# Editing a nanobody against a bacterial DUF3303 protein

The target was a bacterial DUF3303 domain-containing protein: MRFITTFKKTKECSFGSWLKLVDDLKPHMQKNGLKLIVATETEDGTRIYDIAEAETMEGITAFMSDPEVIRMRQEAGVDTDSQEVVSAVSEYHIFQN

The starting nanobody, numbered sequentially like the target, was: QLQLVESGGGLVQAGGSMRLSCAASGTTGGLIPGWHRQAPGKQRELVARIFHVLAEYDDSVKGRFTISRDNTKNTVYLQMNSLKVEDTAVYYCAAERVFTEGGKRKTETYWGQGTQVTVSS

Computed backbone of the complex, before any changes:
């Protein structure tokens, strides 16, 4: 299943720092059948939008409720309570320009 | 504590429609609400479930059944269209909590009382 998500973060959590967090979270994402496709940050640095894929709903809930994942995201400056699923999606495209 | 209350079951002719409702009290985020059914002499089986806007269906009901939620009412619906005699079962509202404890995946499931749906030919 593929979907658009969004969440808030502090400005002190730069996009580069957030990408480092994503790298550190990779084992937890792989264990739960999750991956990120593309991500972007709002101009004010306070919100991320991303396209994610999950093999199962169980993987999503296990990942988001894992105390270690919550701690890692919160320590990096993510507001874990702000997490939303914006929409289910079918297709995406990345333009090579 | 979480409590689930179903409503909307009954008798319907084949080809008809019915909507089931499941109201939750004490619901917390991170749960996967859904519907299961148990036909006479059979095991309870998953029908549909929803997480936020993400919905999954058993192949036998795809295109006929629609699961939806109203977050303002803390309620989940199952719209059943083009009903068949084989859809006759007790329908149960469920909510699944899937989490990690001690490095292992754990599942807890909360069940409603069940509501009978009977489809006559």
């Amino acid at each position: 299943m593929r979907f658009i998500t969004t969440f808030k973060k502090t400005k002190e959590c730069s996009f580069g720092s957030w990408l480092k967090l994503v790298d550190d979270l990779k084992p937890h994402m792989q264990k739960n059948g999750l991956k990120l496709i593309v991500a972007t940050e709002t101009e004010d640095g306070t919100r991320i939008y991303d396209i994610a894929e999950a093999e199962t709903m169980e993987g999503i809930t296990a990942f988001m409720s894992d105390p270690e994942v919550i701690r890692m995201r919160q320590e990096a400056g993510v507001d874990t309570d702000s997490q939303e699923v914006v929409s289910a999606v079918s297709e995406y495209h990345i333009f090579q320009n | 504590q979480l409590q689930l209350v179903e409503s909307g079951g009954g008798l319907v002719q084949a080809g008809g429609s019915m909507r089931l409702s499941c109201a939750a009290s004490g619901t917390t985020g991170g749960l996967i609400p859904g519907w299961h059914r148990q036909a006479p002499g059979k095991q309870r089986e998953l029908v549909a479930r929803i997480f936020h806007v993400l919905a999954e269906y058993d192949d036998s009901v795809k295109g006929r059944f629609t699961i939806s939620r109203d977050n303002t009412k803390n309620t989940v619906y199952l719209q059943m269209n083009s009903l068949k005699v084989e859809d006759t079962a007790v329908y149960y509202c469920a909510a699944e909590r899937v989490f990690t404890e001690g490095g292992k995946r754990k599942t807890e499931t909360y069940w409603g009382q069940g509501t009978q749906v009977t489809v006559s030919s």

All structures and effects on binding were computed predictions, not measurements.

1. The candidate p.Gly30Leu + p.Val53Met + p.Glu56Ile was predicted to bind far more weakly than the starting nanobody, which remained the parent sequence. In CDR2, Val53 had rested on target Ser87 and Glu56 on target Met57, while Gly30 in CDR1 grazed target Thr61. The candidate could not be placed reliably, and no single edit could be blamed.

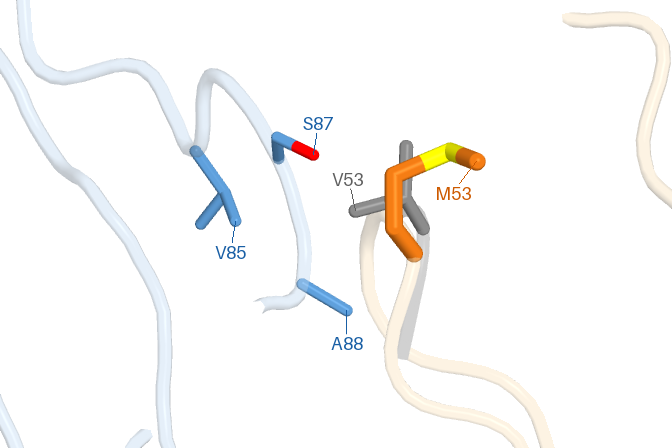
The p.Val53Met edit, overlaid on the parent's pose near target Val85, Ser87 and Ala88, with the old side chain gray, the new one orange and target residues blue. Only one of the repeated predictions is pictured each time, with dashes for its possible hydrogen bonds; a bond that most other predictions lack is treated as absent in the text.

2. Combining p.Ala55Thr + p.Phe99Tyr + p.Arg105Ile was predicted to be harmful. Arg105 in CDR3 had hydrogen-bonded to target Asn32 and leaned on Glu58, whereas binder Ala55 and Phe99 made only marginal contact. Isoleucine cannot supply that bond, a plausible cause, although the new pose was uncertain.

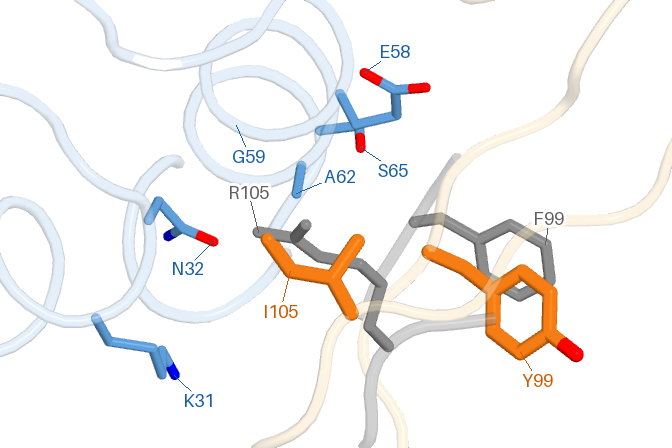
The p.Phe99Tyr + p.Arg105Ile edits near target Asn32, Glu58, Ala62 and Ser65.

3. With p.Phe51Thr, predicted binding was far weaker. This CDR2 ring had covered target Met57, Ile60 and Thr61 on a helix. No dependable pose emerged, but small, polar threonine probably could not fill that largely hydrophobic patch.

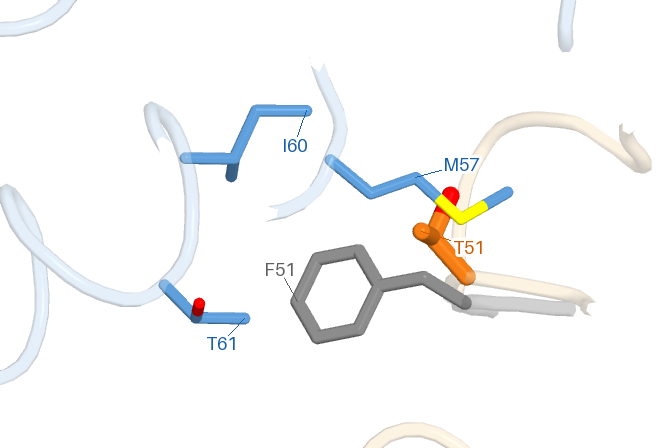
The p.Phe51Thr edit, overlaid on the parent's pose beside target Met57, Ile60 and Thr61.

4. The edit p.Ile32Thr was predicted to weaken binding. Ile32 in CDR1 had lain against target Met57 and Thr61. Threonine keeps the branched shape but offers less nonpolar surface, which may explain why the candidate found no clear placement.

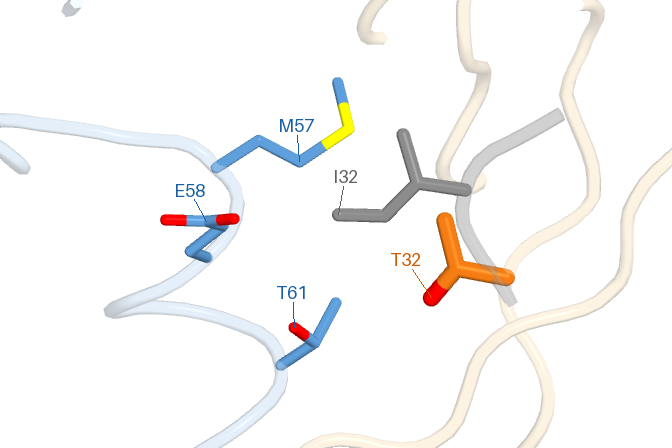
The p.Ile32Thr edit with target Met57, Glu58 and Thr61.

5. The p.Gly30Lys candidate was predicted to bind more tightly and became the parent sequence. Like glycine, the CDR1 lysine only brushed target Thr61, so its own contacts did not explain the gain. Elsewhere, the backbone of binder Thr100 acquired a hydrogen bond to target Ser65.

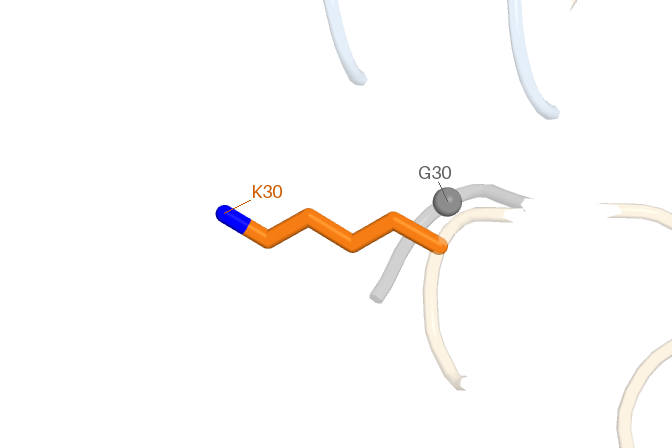
The p.Gly30Lys edit, with no target residue close enough to draw.

6. Together, p.His52Gln + p.Ala55Thr + p.Glu96Gln were predicted to be helpful, and all were carried forward. Gln52 in CDR2 kept histidine's packing on target Val85 and added a hydrogen bond to its backbone, while binder Val53 gained contact with the same residue. Gln96 in CDR3 removed a negative charge near target Glu58, and binder position 55 still only skimmed target Met57. Both the new bond and reduced repulsion may have contributed, but neither was isolated.

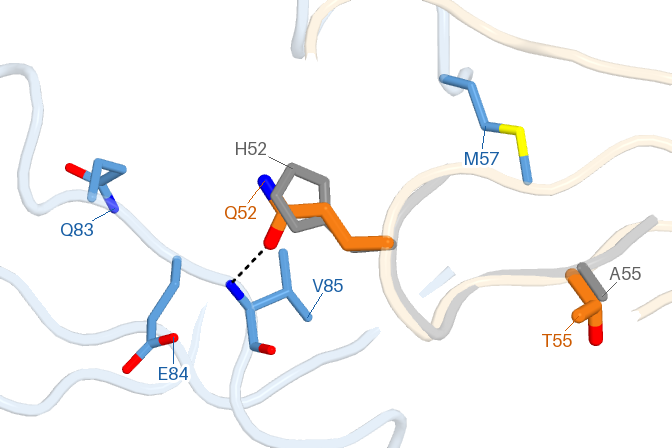
The p.His52Gln + p.Ala55Thr edits with target Met57, Gln83, Glu84 and Val85.

7. For p.Lys30Arg + p.Val98Ile + p.Gly103His, the prediction was much weaker binding. Neither Arg30 nor His103 held a steady contact with the target. Ile98 in CDR3 still met target Glu58 but lacked valine's backbone hydrogen bond to target Thr61. Binder Ile32, Phe51 and Thr100 also lost contacts, suggesting a disturbed fit along the helix.

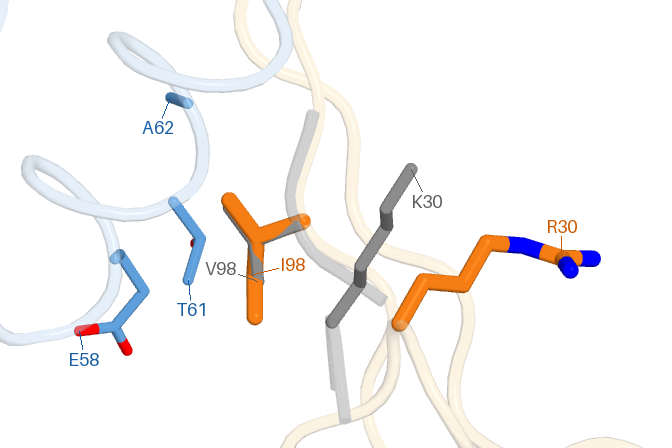
The p.Lys30Arg + p.Val98Ile edits with target Glu58, Thr61 and Ala62.

8. Introducing p.Gly29Arg was predicted to tighten binding, and this candidate became the parent sequence. Glycine had made no lasting contact, but the long arginine reached from CDR1 to hydrogen-bond with the backbone of target Asp81 and Gln83. Binder Lys30 also gained a salt bridge to target Asp81, and the backbone of binder Gly103 bonded to target Lys31. The edit appeared to give CDR1 a new polar anchor.

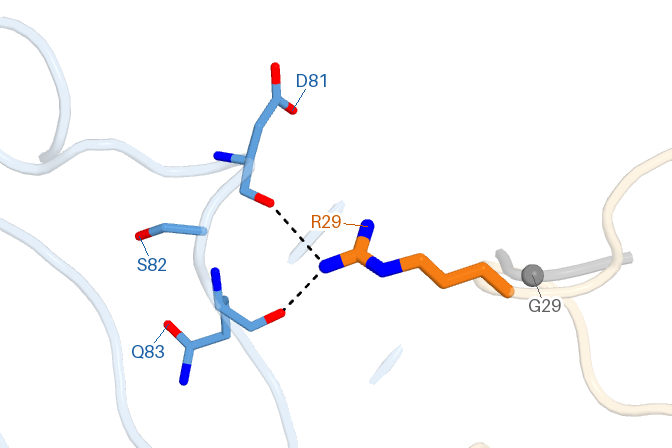
The p.Gly29Arg edit beside target Asp81, Ser82 and Gln83.

9. The combination p.Arg49Leu + p.Leu54Trp + p.Phe99Ile was predicted to be very harmful. Leu49 gave up arginine's salt bridge to target Glu58, and binder position 99 stayed peripheral. Trp54 in CDR2 extended leucine's contacts to target Met1 and Ile60, but binder Gln52 and Thr100 lost their hydrogen bonds. The bulky ring may have displaced its surroundings, though this candidate could not separate the edits.

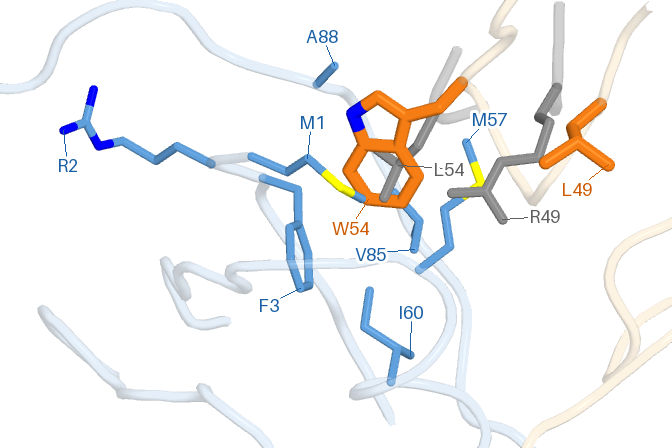
The p.Arg49Leu + p.Leu54Trp edits with target Met1, Phe3, Met57, Ile60, Val85 and Ala88.

10. The edit p.Leu54Ile was predicted to be harmless but brought no gain, so the parent sequence stood. Leucine had nestled among target Phe3, Val85 and Ala88, and isoleucine exchanged the Ala88 contact for Met57. An aliphatic side chain of equal size apparently fitted about as well.

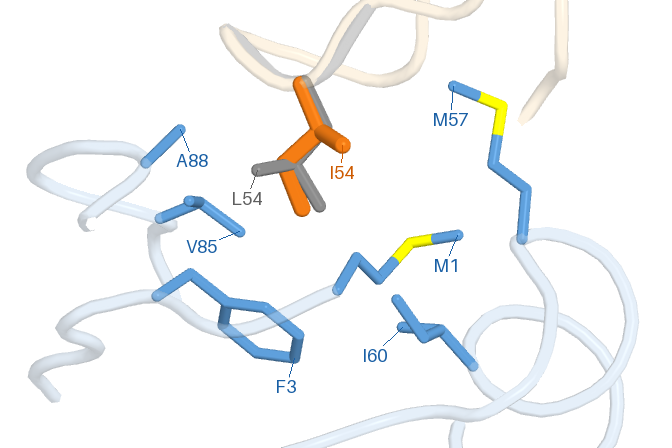
The p.Leu54Ile edit among target Phe3, Met57, Val85 and Ala88.

11. With p.Leu54Phe, the nanobody was predicted to bind far more weakly. The ring reached target Met1 but left Val85, and binder Gln52 lost its bond to that valine's backbone. Binder Val53 also slipped off target Ser87. Shape seemed to matter here as well as hydrophobicity.

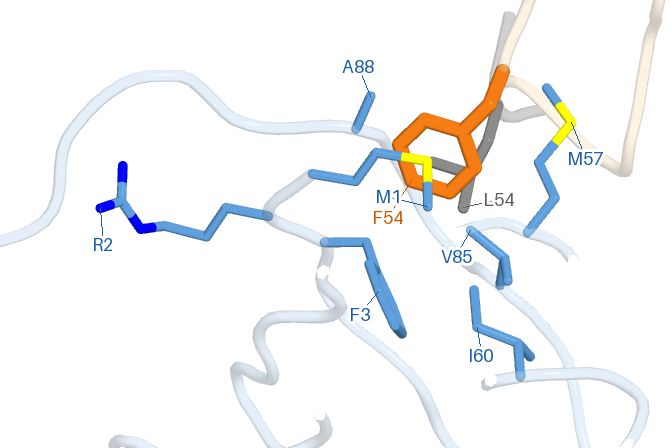
The p.Leu54Phe edit among target Met1, Phe3, Val85 and Ala88.

12. After p.Arg49Ala, predicted binding was about the same, and the edit was not kept. Alanine lost the salt bridge from CDR2 to target Glu58 and scarcely reached Met57. That bridge probably contributed little, as can happen when pairing charges barely repays the cost of stripping away their water.

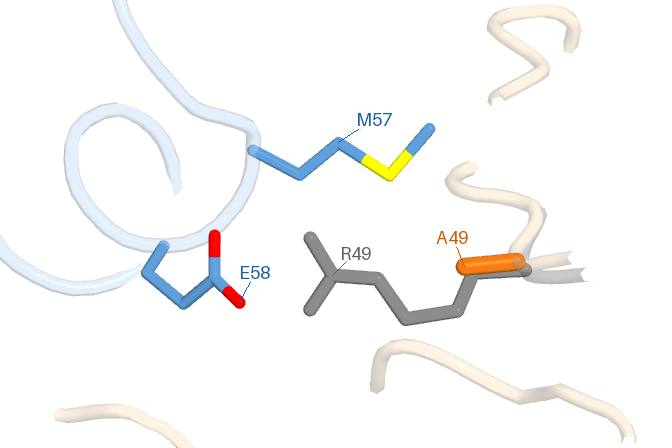
The p.Arg49Ala edit near target Met57 and Glu58.

13. The candidate p.Val53Asp + p.Glu56Leu + p.Gln96Tyr was predicted to bind much more weakly. Asp53 surrendered valine's packing on target Val85 and Ser87, while Leu56 stayed on target Met57. Tyr96 gained a hydrogen bond to target Glu58, but binder Thr100 and Gly103 lost theirs. A charge beside the largely nonpolar strand, or added bulk in CDR3, could have been responsible.

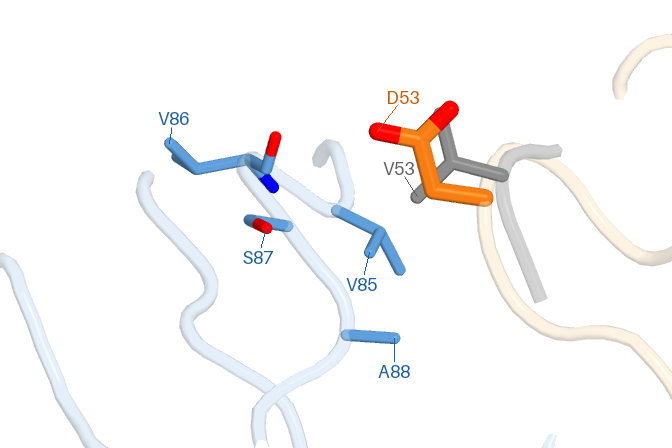
The p.Val53Asp edit beside target Val85, Val86, Ser87 and Ala88.

14. On its own, p.Leu54Trp was predicted to be strongly harmful. Tryptophan gained target Met1 and Ile60 but left Ala88. Binder Gln52 lost its bond to target Val85, and binder Arg29 and Lys30 lost their links to target Asp81. As with phenylalanine, an oversized side chain seemed to disrupt polar contacts elsewhere.

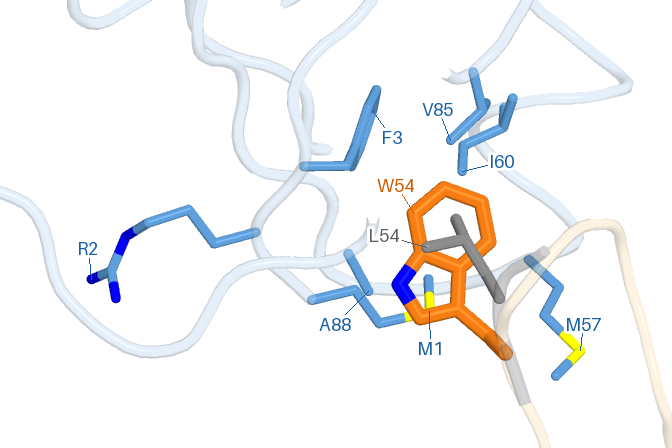
The p.Leu54Trp edit among target Met1, Phe3, Ile60 and Val85.

15. The edit p.Val98Leu was predicted to weaken binding greatly. Leucine still lay against target Glu58, but its backbone hydrogen bond moved from target Thr61 to Ser65. Binder Thr100 lost its bonds to target Ala62 and Ser65, suggesting that even a little extra bulk shifted CDR3 along the helix.

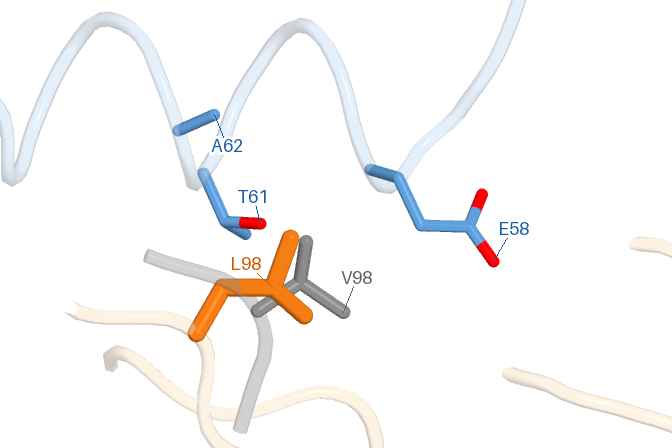
The p.Val98Leu edit with target Glu58, Thr61 and Ala62.

16. For p.Arg49Val + p.Thr55Leu + p.Thr100His, much weaker binding was predicted. His100 packed against target Ala62, Asp66 and Pro67 but lacked threonine's hydrogen bonds. Val49 lost the salt bridge to target Glu58, and Leu55 remained at the binder's margin. Since alanine had been tolerated at binder position 49, the other edits were the likelier causes.

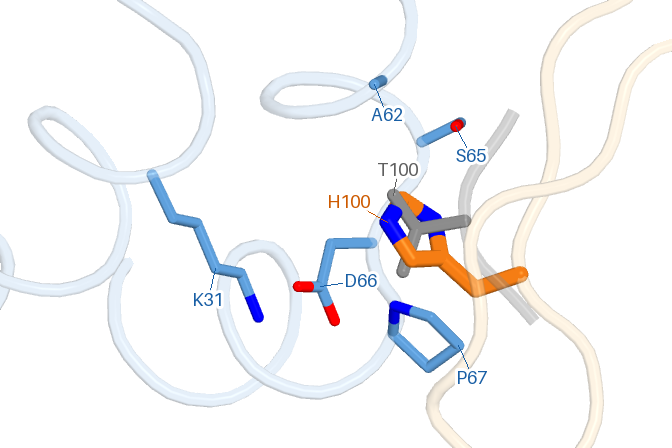
The p.Thr100His edit near target Ala62, Ser65, Asp66 and Pro67.

17. The p.Thr55Tyr candidate was predicted to bind more weakly. Both the old and new CDR2 residues made only glancing contact with target Met57, so the contacts left this result unexplained.

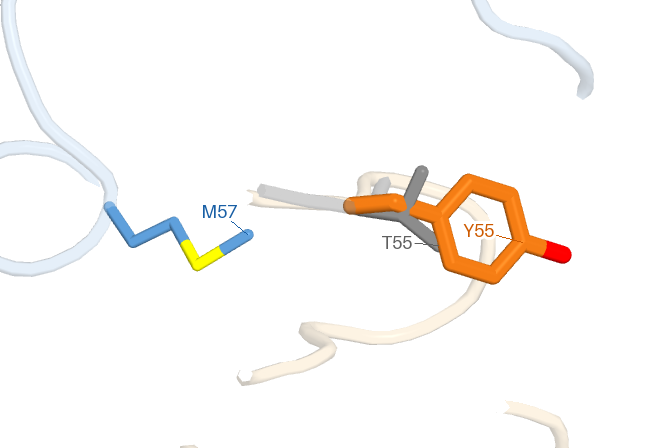
The p.Thr55Tyr edit near target Met57.

18. The edit p.Arg49His was predicted to be harmless, without improving on the parent sequence, and was not adopted. Histidine kept the packing on target Met57 but lost the salt bridge to Glu58, again suggesting that the bridge was dispensable.

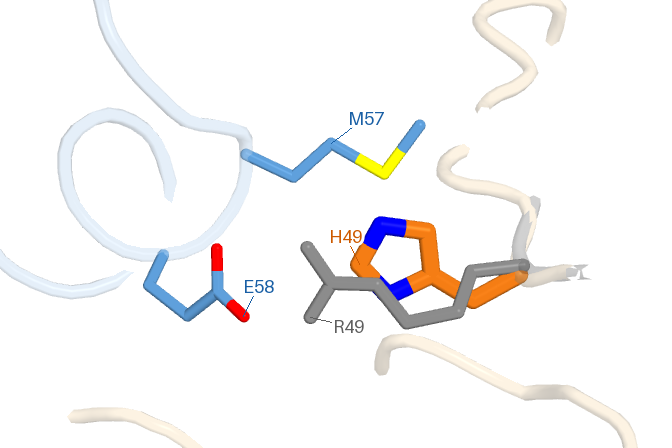
The p.Arg49His edit near target Met57 and Glu58.

The best design overall was candidate 8, carrying p.Gly29Arg + p.Gly30Lys + p.His52Gln + p.Ala55Thr + p.Glu96Gln. It had a confidently modelled interface and was predicted to bind far more tightly than the starting nanobody.

Its sequence was: QLQLVESGGGLVQAGGSMRLSCAASGTTRKLIPGWHRQAPGKQRELVARIFQVLTEYDDSVKGRFTISRDNTKNTVYLQMNSLKVEDTAVYYCAAQRVFTEGGKRKTETYWGQGTQVTVSS

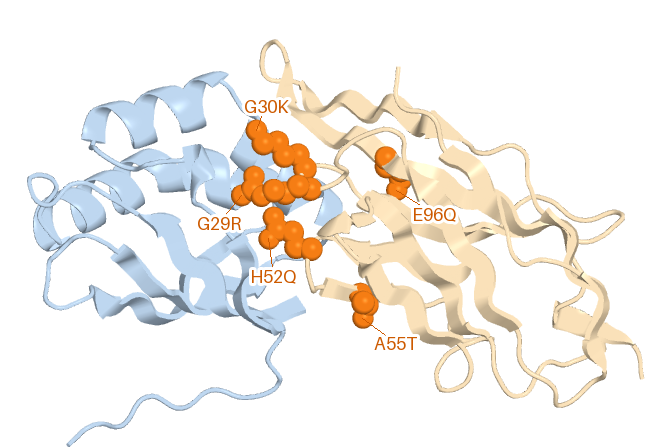
The whole final complex, with the target pale blue, the binder pale orange and side chains that differ from the start as orange spheres.

For this target, the predictions favored a closely fitted hydrophobic center. Binder Phe51 and Ile32 covered the target helix around Met57 and Thr61, and neither tolerated threonine. Binder position 54 suited leucine or isoleucine against target Phe3 and Val85, with Val53 alongside, while valine was the preferred size at binder position 98.

Around that center, the predictions favored hydrogen bonds to the target's backbone from Arg29, Gln52 and Thr100, with Lys30 near target Asp81, Arg105 near target Asn32 and neutral Gln96 near target Glu58. Of these binder residues, only Arg29 and Lys30 were tested by single edits. Binder position 49 was permissive, accepting alanine or histidine.

The predictions disfavored aromatic rings at binder position 54, tyrosine at 55 and extra bulk at 98. Added packing repeatedly failed to help when it came with the loss of established hydrogen bonds.